# Substitutions in a minibinder against a DUF370 domain-containing protein

The target is a DUF370 domain-containing protein from Eubacteriales.

Target sequence: MFVYLGNDTTVKKDDVIGIFDIEECSVSRITADFLNASQKQGRVVSVSDDMPKAFVVCTDKTYITNVSNSTINKRCADKYS

Starting binder sequence: MEIELSETEIKLFIMILIENSENSLKKIKKKKKYDKKKYKKLKKKIKKIAKALKKGKDLEKTLKDAAKAYFKIKKMLN

Folding the sequences together gives this model.
Amino acid sequence: MFVYLGNDTTVKKDDVIGIFDIEECSVSRITADFLNASQKQGRVVSVSDDMPKAFVVCTDKTYITNVSNSTINKRCADKYS
Amino acid sequence: MEIELSETEIKLFIMILIENSENSLKKIKKKKKYDKKKYKKLKKKIKKIAKALKKGKDLEKTLKDAAKAYFKIKKMLN
Repeated sequence: MFVYLGNDTTVKKDDVIGIFDIEECSVSRITADFLNASQKQGRVVSVSDDMPKAFVVCTDKTYITNVSNSTINKRCADKYS
Repeated sequence: MEIELSETEIKLFIMILIENSENSLKKIKKKKKYDKKKYKKLKKKIKKIAKALKKGKDLEKTLKDAAKAYFKIKKMLN
């Protein structure tokens, strides 16, 4: 029912609409533009001060986390598709 | 209840889904063995989603279609 994003942060599995690797996506201007737009709307939550590894887009917010894309996908496995 | 993102955020997120899907399809094509019929079907679906985004109608439907295609492609990659 819930997905752990690190640092005592959880979200509902049903609210997750995308899980992305920051290193893989960070070279994209589209990703930067999306995160800037979301931040201007107050929808970006930084889960940890550690080096970010993934961003998780939910229906209402985007979470930047130090937990890897692959780890988050494993936690979502039974709801992935 | 719905997606609470702005129209700009929805458009950009659909673009992220398309870009990530295209990159994943390139990785699938480099594999020595993959389902060529499924690959062609998903590639064609991503092209249709990109066209729907350009028209700008029904952004929520376009997002749902893009998310479905994205997860199917990621499943195929792994």

All structures and effects described here come from a structure prediction model, and none has been measured experimentally.

## E4K+I16Y

The starting binder serves as the first template. Its loop residue Glu4 forms backbone hydrogen bonds with target Arg43 and Thr59, while Ile16, in helix 1, rests against target Phe20, Ile30, Thr31 and Phe34. With both replaced, predicted binding is weaker. The model cannot place this candidate reliably. Tyrosine may be too bulky for the hydrophobic site, but neither substitution is tested alone.

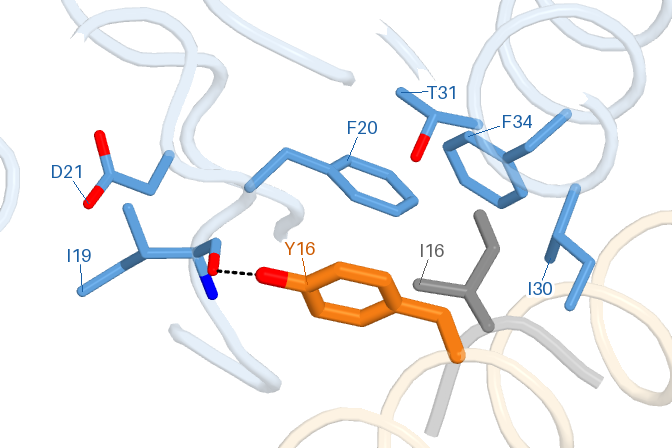
I16Y beside target Phe20, Ile30, Thr31 and Phe34, with the old side chain gray, the new one orange and target residues blue. Dashes in these pictures mark polar contacts in a single prediction; some don't hold up in repeat predictions, and the text doesn't count them.

## E19F+F71N

Binder Glu19 hydrogen-bonds to target Ser28, and Phe71, in helix 3, lies against target Ile17 and Tyr80. Replacing the two is expected to reduce affinity. Neither new side chain keeps a consistent contact, so the cost could reflect the lost hydrogen bond, the lost aromatic packing or both.

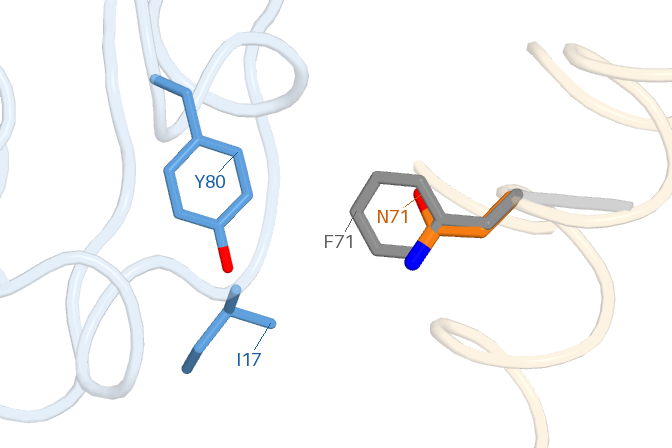
F71N with target Ile17 and Tyr80.

## I3H

Ile3, in the binder's N-terminal loop, only grazes target Thr59. By the model, the histidine candidate is less likely to bind. No dependable bound arrangement emerges, and the faint original contact does not explain why.

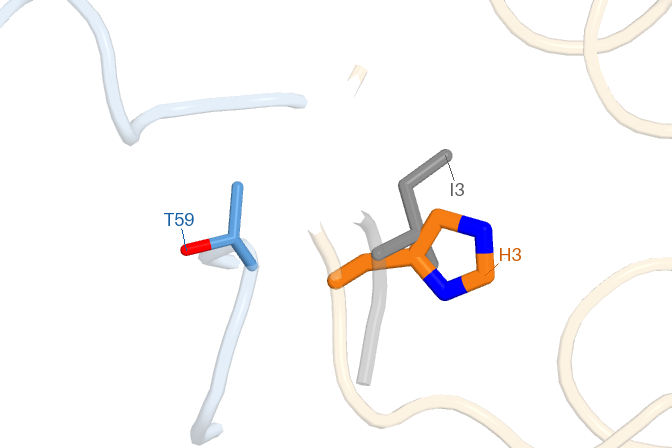
I3H next to target Thr59.

## E4Q

Besides bonding through its backbone to target Arg43 and Thr59, binder Glu4 sits against the similarly charged target Asp60. Neutral glutamine leaves predicted binding essentially unchanged, and the template stays. Gln4 keeps the backbone bonds and the Asp60 contact, which suggests that the charge repulsion costs little.

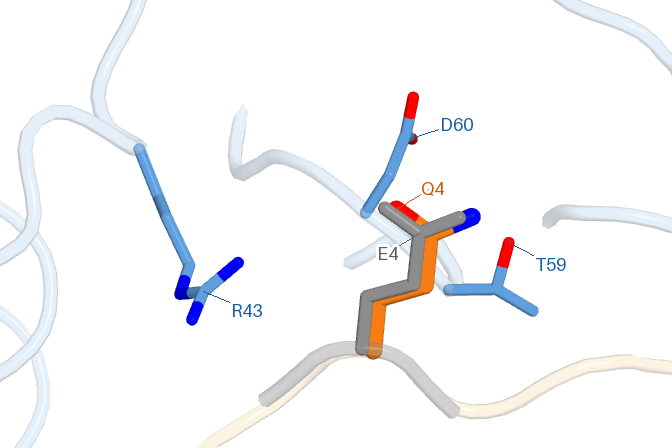
E4Q with target Arg43, Thr59 and Asp60.

## Y70F

Tyr70, in binder helix 3, hydrogen-bonds to the backbone of target Ile19 and touches target Phe20. Removing its hydroxyl has no clear effect on expected affinity, so tyrosine is retained. Phe70 still meets Phe20, and the lost hydrogen bond appears dispensable.

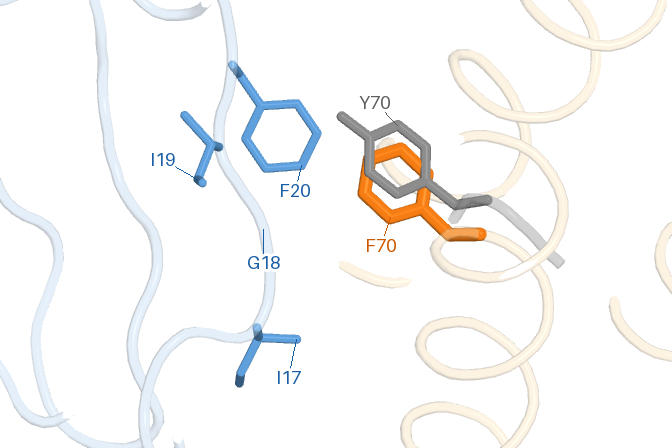
Y70F alongside target Ile17, Gly18, Ile19 and Phe20.

## K74Q+K75N

Neither Lys74 nor Lys75, near the end of binder helix 3, has a lasting contact with the target. Predicted binding is much stronger with the pair replaced, and this candidate becomes the template.

Asn75 hydrogen-bonds to the backbone of target Tyr80, while Gln74 finds no regular partner. In the binder's loop, Glu2 gains a backbone bond to target Thr59, and Leu5 settles against Thr59 and Asp60. The added contacts may help, as may the removal of positive charge near a target segment carrying Lys74 and Lys79. The share of each substitution is unknown.

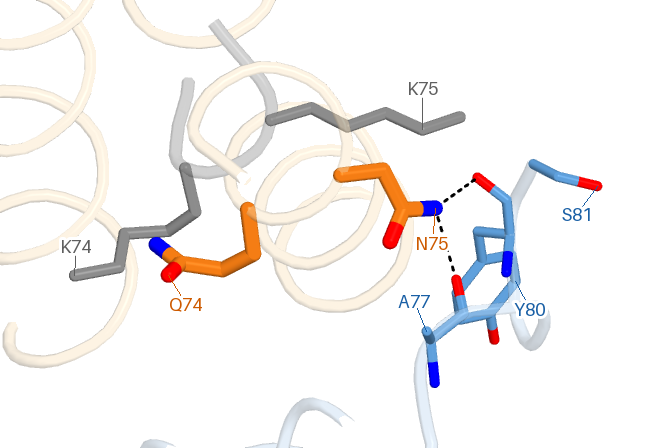
K74Q+K75N with target Ala77, Tyr80 and Ser81.

## L5F+E9L

Binder Leu5 touches target Thr59 and Asp60. Glu9, in helix 1, lies against target Phe34 and Ala37, hydrogen-bonds to Ser38 and forms a salt bridge with Arg43. The double substitution is expected to reduce affinity sharply.

Phe5 reaches a wider patch, including target Phe34, Arg43 and Val57. Leu9 preserves the packing but cannot make the polar bonds, and binder Glu2 loses its bond to Thr59. Extra nonpolar contact apparently fails to offset these losses, although either substitution could be responsible.

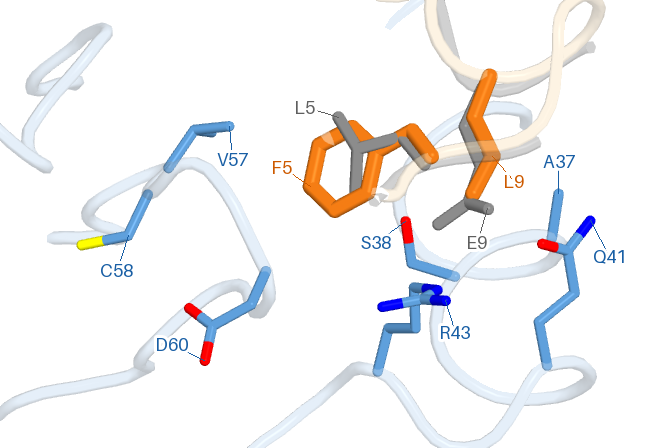
L5F+E9L among target Ala37, Ser38, Gln41, Arg43, Val57 and Asp60.

## F13T

Phe13, in binder helix 1, covers a hydrophobic patch of target Ile17, Phe20, Phe34 and Val57. With threonine, the model finds the candidate more likely to bind, and F13T joins the template.

Thr13 only brushes Ile17, Phe34 and Val57. Binder Glu9 gains contact with target Gln41, while some loop contacts disappear, including the Glu2 backbone bond. These changes do not readily explain the gain. Possibly the smaller side chain lets the surrounding helices sit more comfortably on the target.

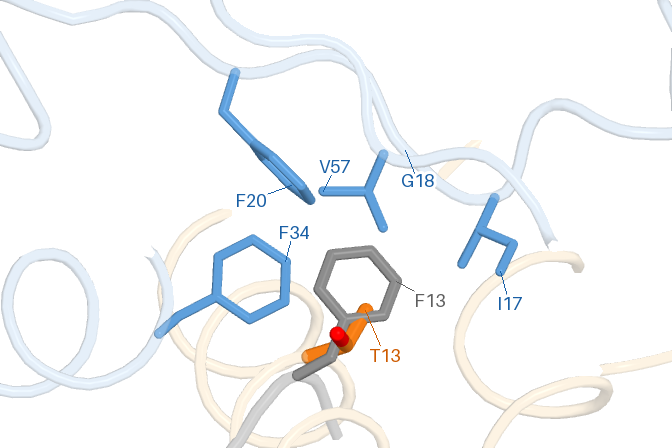
F13T facing target Ile17, Gly18, Phe20, Phe34 and Val57.

## E9H+L17W

Binder Glu9 pairs with target Arg43 and touches Phe34, Ala37, Ser38 and Gln41, while Leu17, further along helix 1, contacts target Phe20. This candidate's predicted binding is far weaker.

The binder shifts on the target. His9 retains only Phe34, Trp17 spreads over target Gly18, Ile19, Phe20 and Tyr80, and binder Glu4 loses its backbone bonds. The missing salt bridge, the bulky indole or both may pull the loop out of position.

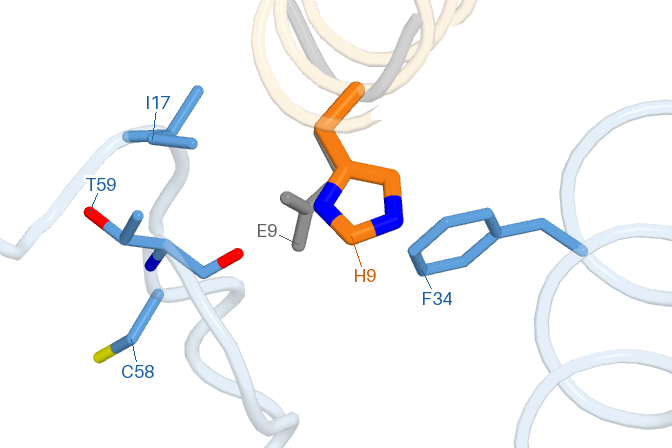
E9H with target Ile17, Phe34, Cys58 and Thr59, the old binder superimposed on the new pose.

## E9I+L12F

This candidate again replaces binder Glu9, the partner of target Arg43, along with Leu12, which sits one helical turn away against target Asp33 and Phe34. Modelled affinity falls.

Ile9 keeps the packing without the salt bridge, Phe12 adds target Ala37, and binder Ser6 gains a hydrogen bond to target Gln41. Every candidate lacking Glu9 loses ground, which points to a useful salt bridge, though each also carries a second substitution.

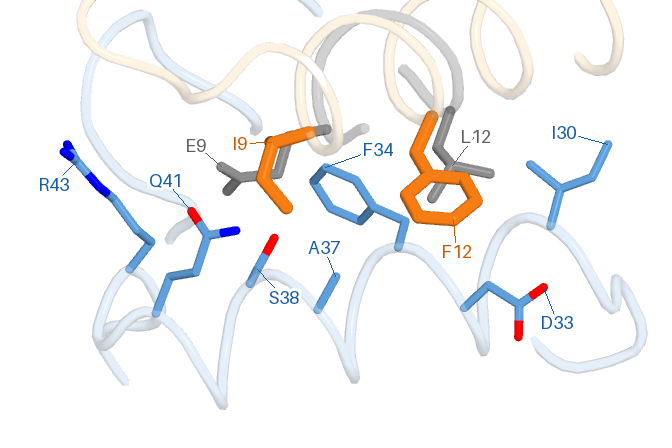
E9I+L12F with target Asp33, Phe34, Ala37, Ser38, Gln41 and Arg43.

## L5D

In the template's loop, Leu5 leans on target Thr59. Aspartate here makes binding much less likely, according to the model. Asp5 has only a glancing contact with target Gln41, and binder Glu4 loses its backbone bonds to Arg43 and Thr59. A carboxylate probably suits this partly nonpolar site near target Asp60 poorly and dislodges the loop.

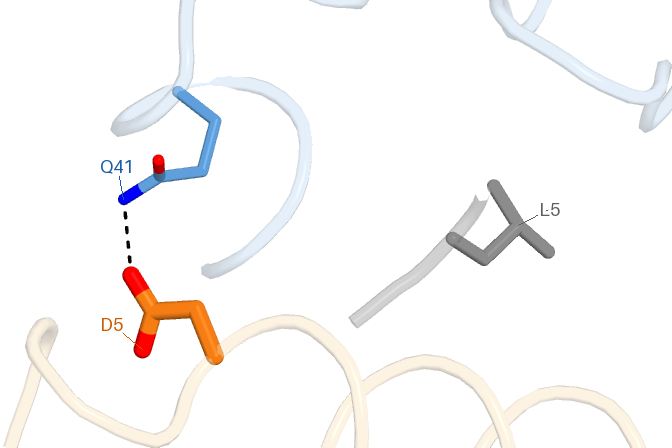
L5D near target Gln41, with the old binder overlaid on the new pose.

## E19L

Glu19, in binder helix 1, hydrogen-bonds to target Ser28. Leucine is expected to enhance affinity, and E19L is carried forward.

Leu19 rests against target Val27. Binder Asn23 and Glu9 gain hydrogen bonds to target Ser26 and Ser38, respectively, while binder Lys27 loses its salt bridge with target Glu24. Aliphatic packing against Val27 may account for the gain. Hydrophobicity alone may not suffice, since phenylalanine found no stable contact in E19F+F71N.

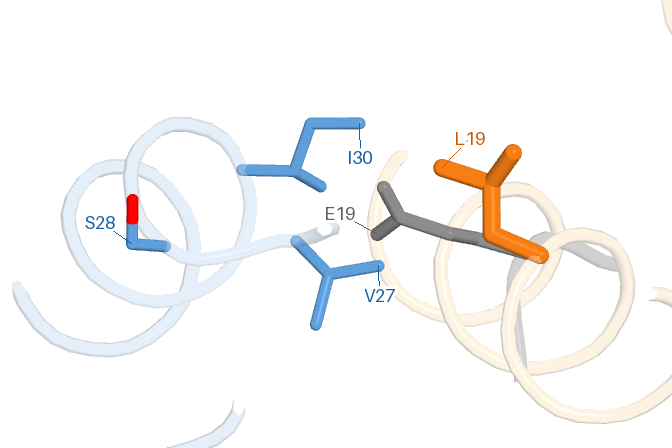
E19L beside target Val27, Ser28 and Ile30.

## N23R

Asn23, in binder helix 1, forms a hydrogen bond with target Ser26. The arginine candidate is predicted to bind about as well as the template and is not adopted. Arg23 keeps that bond and adds a salt bridge with target Glu24, while binder Met15 loses contact with target Ile30. The changes may cancel, or the ion pair may be too exposed to water to add much.

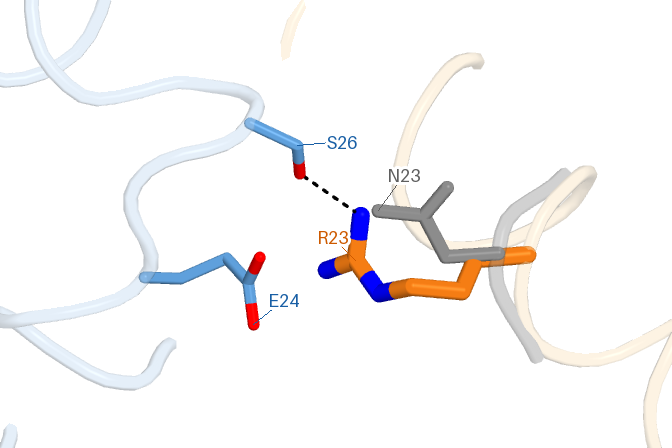
N23R with target Glu24 and Ser26.

## L19E+N20D

Binder Leu19 contacts target Val27, and its neighbor Asn20 touches target Phe20. Making both acidic leaves expected affinity about level, so the template stands.

Glu19 regains its bond to target Ser28, binder Lys27 again pairs with target Glu24, and Asp20 stays against Phe20. Reversing E19L alone should be unfavorable, so Asp20 may compensate, although it is not tested separately in this template.

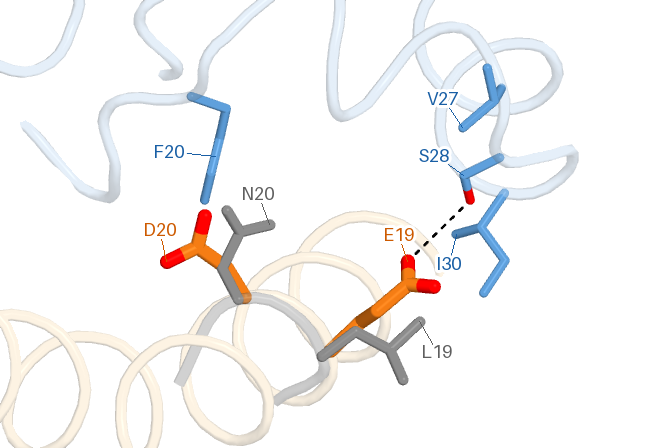
L19E+N20D with target Phe20, Val27, Ser28 and Ile30.

## L5F

Binder Leu5, which contacts target Thr59, is now changed to phenylalanine with Glu9 intact. A large drop in predicted affinity follows.

The ring touches target Ile17, Arg43, Val57, Thr59 and Asp60, but the flanking binder residues Glu4 and Ser6 lose contact with Asp60 and Gln41, respectively. Its bulk may distort the loop. L5F is thus damaging by itself, so the L5F+E9L result says little about Glu9.

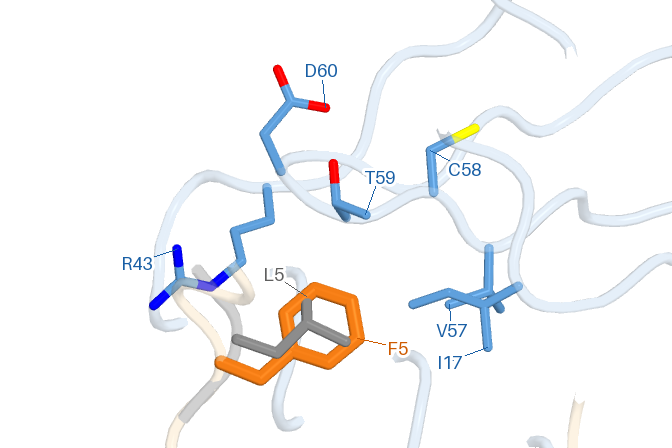
L5F among target Ile17, Arg43, Val57, Cys58, Thr59 and Asp60.

## F71L

Phe71, in binder helix 3, spans target Ile17, Gly18, Ile19, Lys79 and Tyr80. Predicted binding is weaker with leucine. Leu71 holds none of these contacts consistently, and binder Lys68 and Tyr70 lose their links to target Tyr80 and Asn73, respectively. The ring seems necessary to bridge the target's strand and C-terminal segment, in keeping with E19F+F71N.

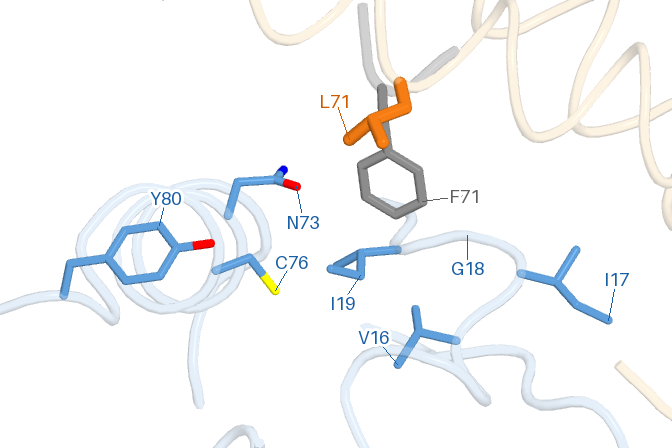
F71L with target Ile17, Gly18, Ile19, Asn73 and Tyr80.

## Y70N

Binder Tyr70 now hydrogen-bonds to target Asn73 as well as the Ile19 backbone, and still touches Phe20. By the model, the asparagine candidate is about equally likely to bind, and the template is kept. Asn70 has no persistent partner, and binder Leu19 loses target Val27, while the salt bridge from binder Lys27 to target Glu24 returns. Together with Y70F, this suggests that Tyr70 contributes less than its contacts imply.

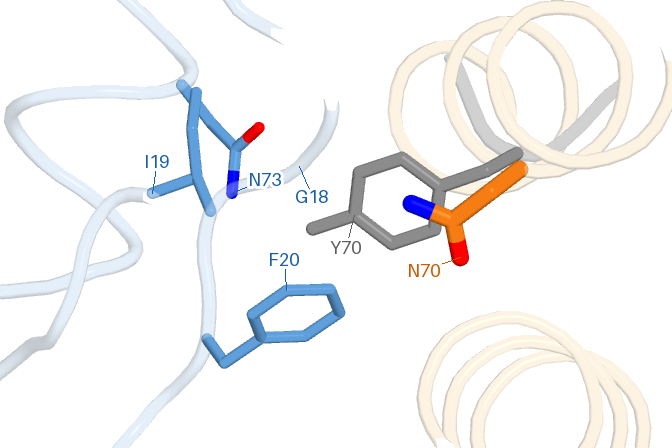
Y70N near target Gly18, Ile19, Phe20 and Asn73.

## F13T+E19L+K74Q+K75N

The best design overall carries these four substitutions. Its predicted binding is much stronger than that of the starting binder, and its interface is modelled with confidence.

Final binder sequence: MEIELSETEIKLTIMILILNSENSLKKIKKKKKYDKKKYKKLKKKIKKIAKALKKGKDLEKTLKDAAKAYFKIQNMLN

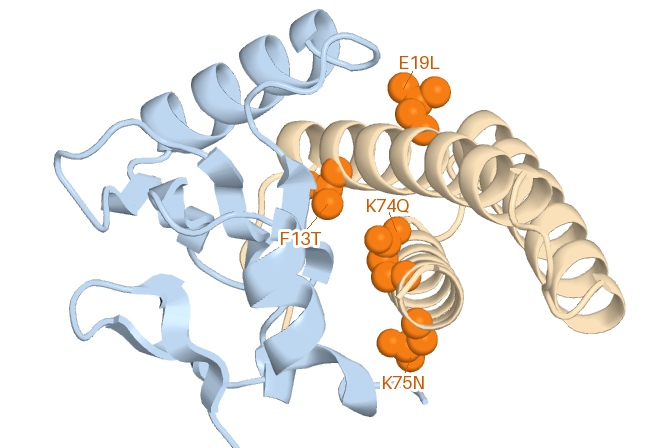
The final complex, with the target pale blue, the binder pale orange and side chains that differ from the start shown as orange spheres.

## What the predictions favor

In the binder's N-terminal loop, the predictions favor backbone hydrogen bonds from position 4 to target Arg43 and Thr59, with glutamate or glutamine serving equally. Ile3 and Leu5 are best kept. Histidine at position 3 reduces expected affinity, and phenylalanine or aspartate at position 5 reduces it greatly.

Along helix 1, the model prefers the small threonine to phenylalanine at position 13, and leucine at position 19 against target Val27. Binder Leu12, Ile16 and Leu17 cover the hydrophobic surface around target Phe20, Ile30 and Phe34, while Glu9 pairs with target Arg43. Aromatic replacements of those aliphatic residues, and loss of the acid, appear unfavorable, although the evidence comes only from paired substitutions.

In helix 3, the predictions call for an aromatic ring at position 71, against target Ile17 and Tyr80. They also favor neutral amides over the lysine pair at positions 74 and 75. In the final model, Gln74 touches target Asn73, and Asn75 bonds to the backbone of target Ala77.

Binder positions 23 and 70 tolerate the substitutions tried. Across the interface, the predictions argue against adding bulk simply to gain contacts, especially where it disturbs the loop's backbone bonds to the target.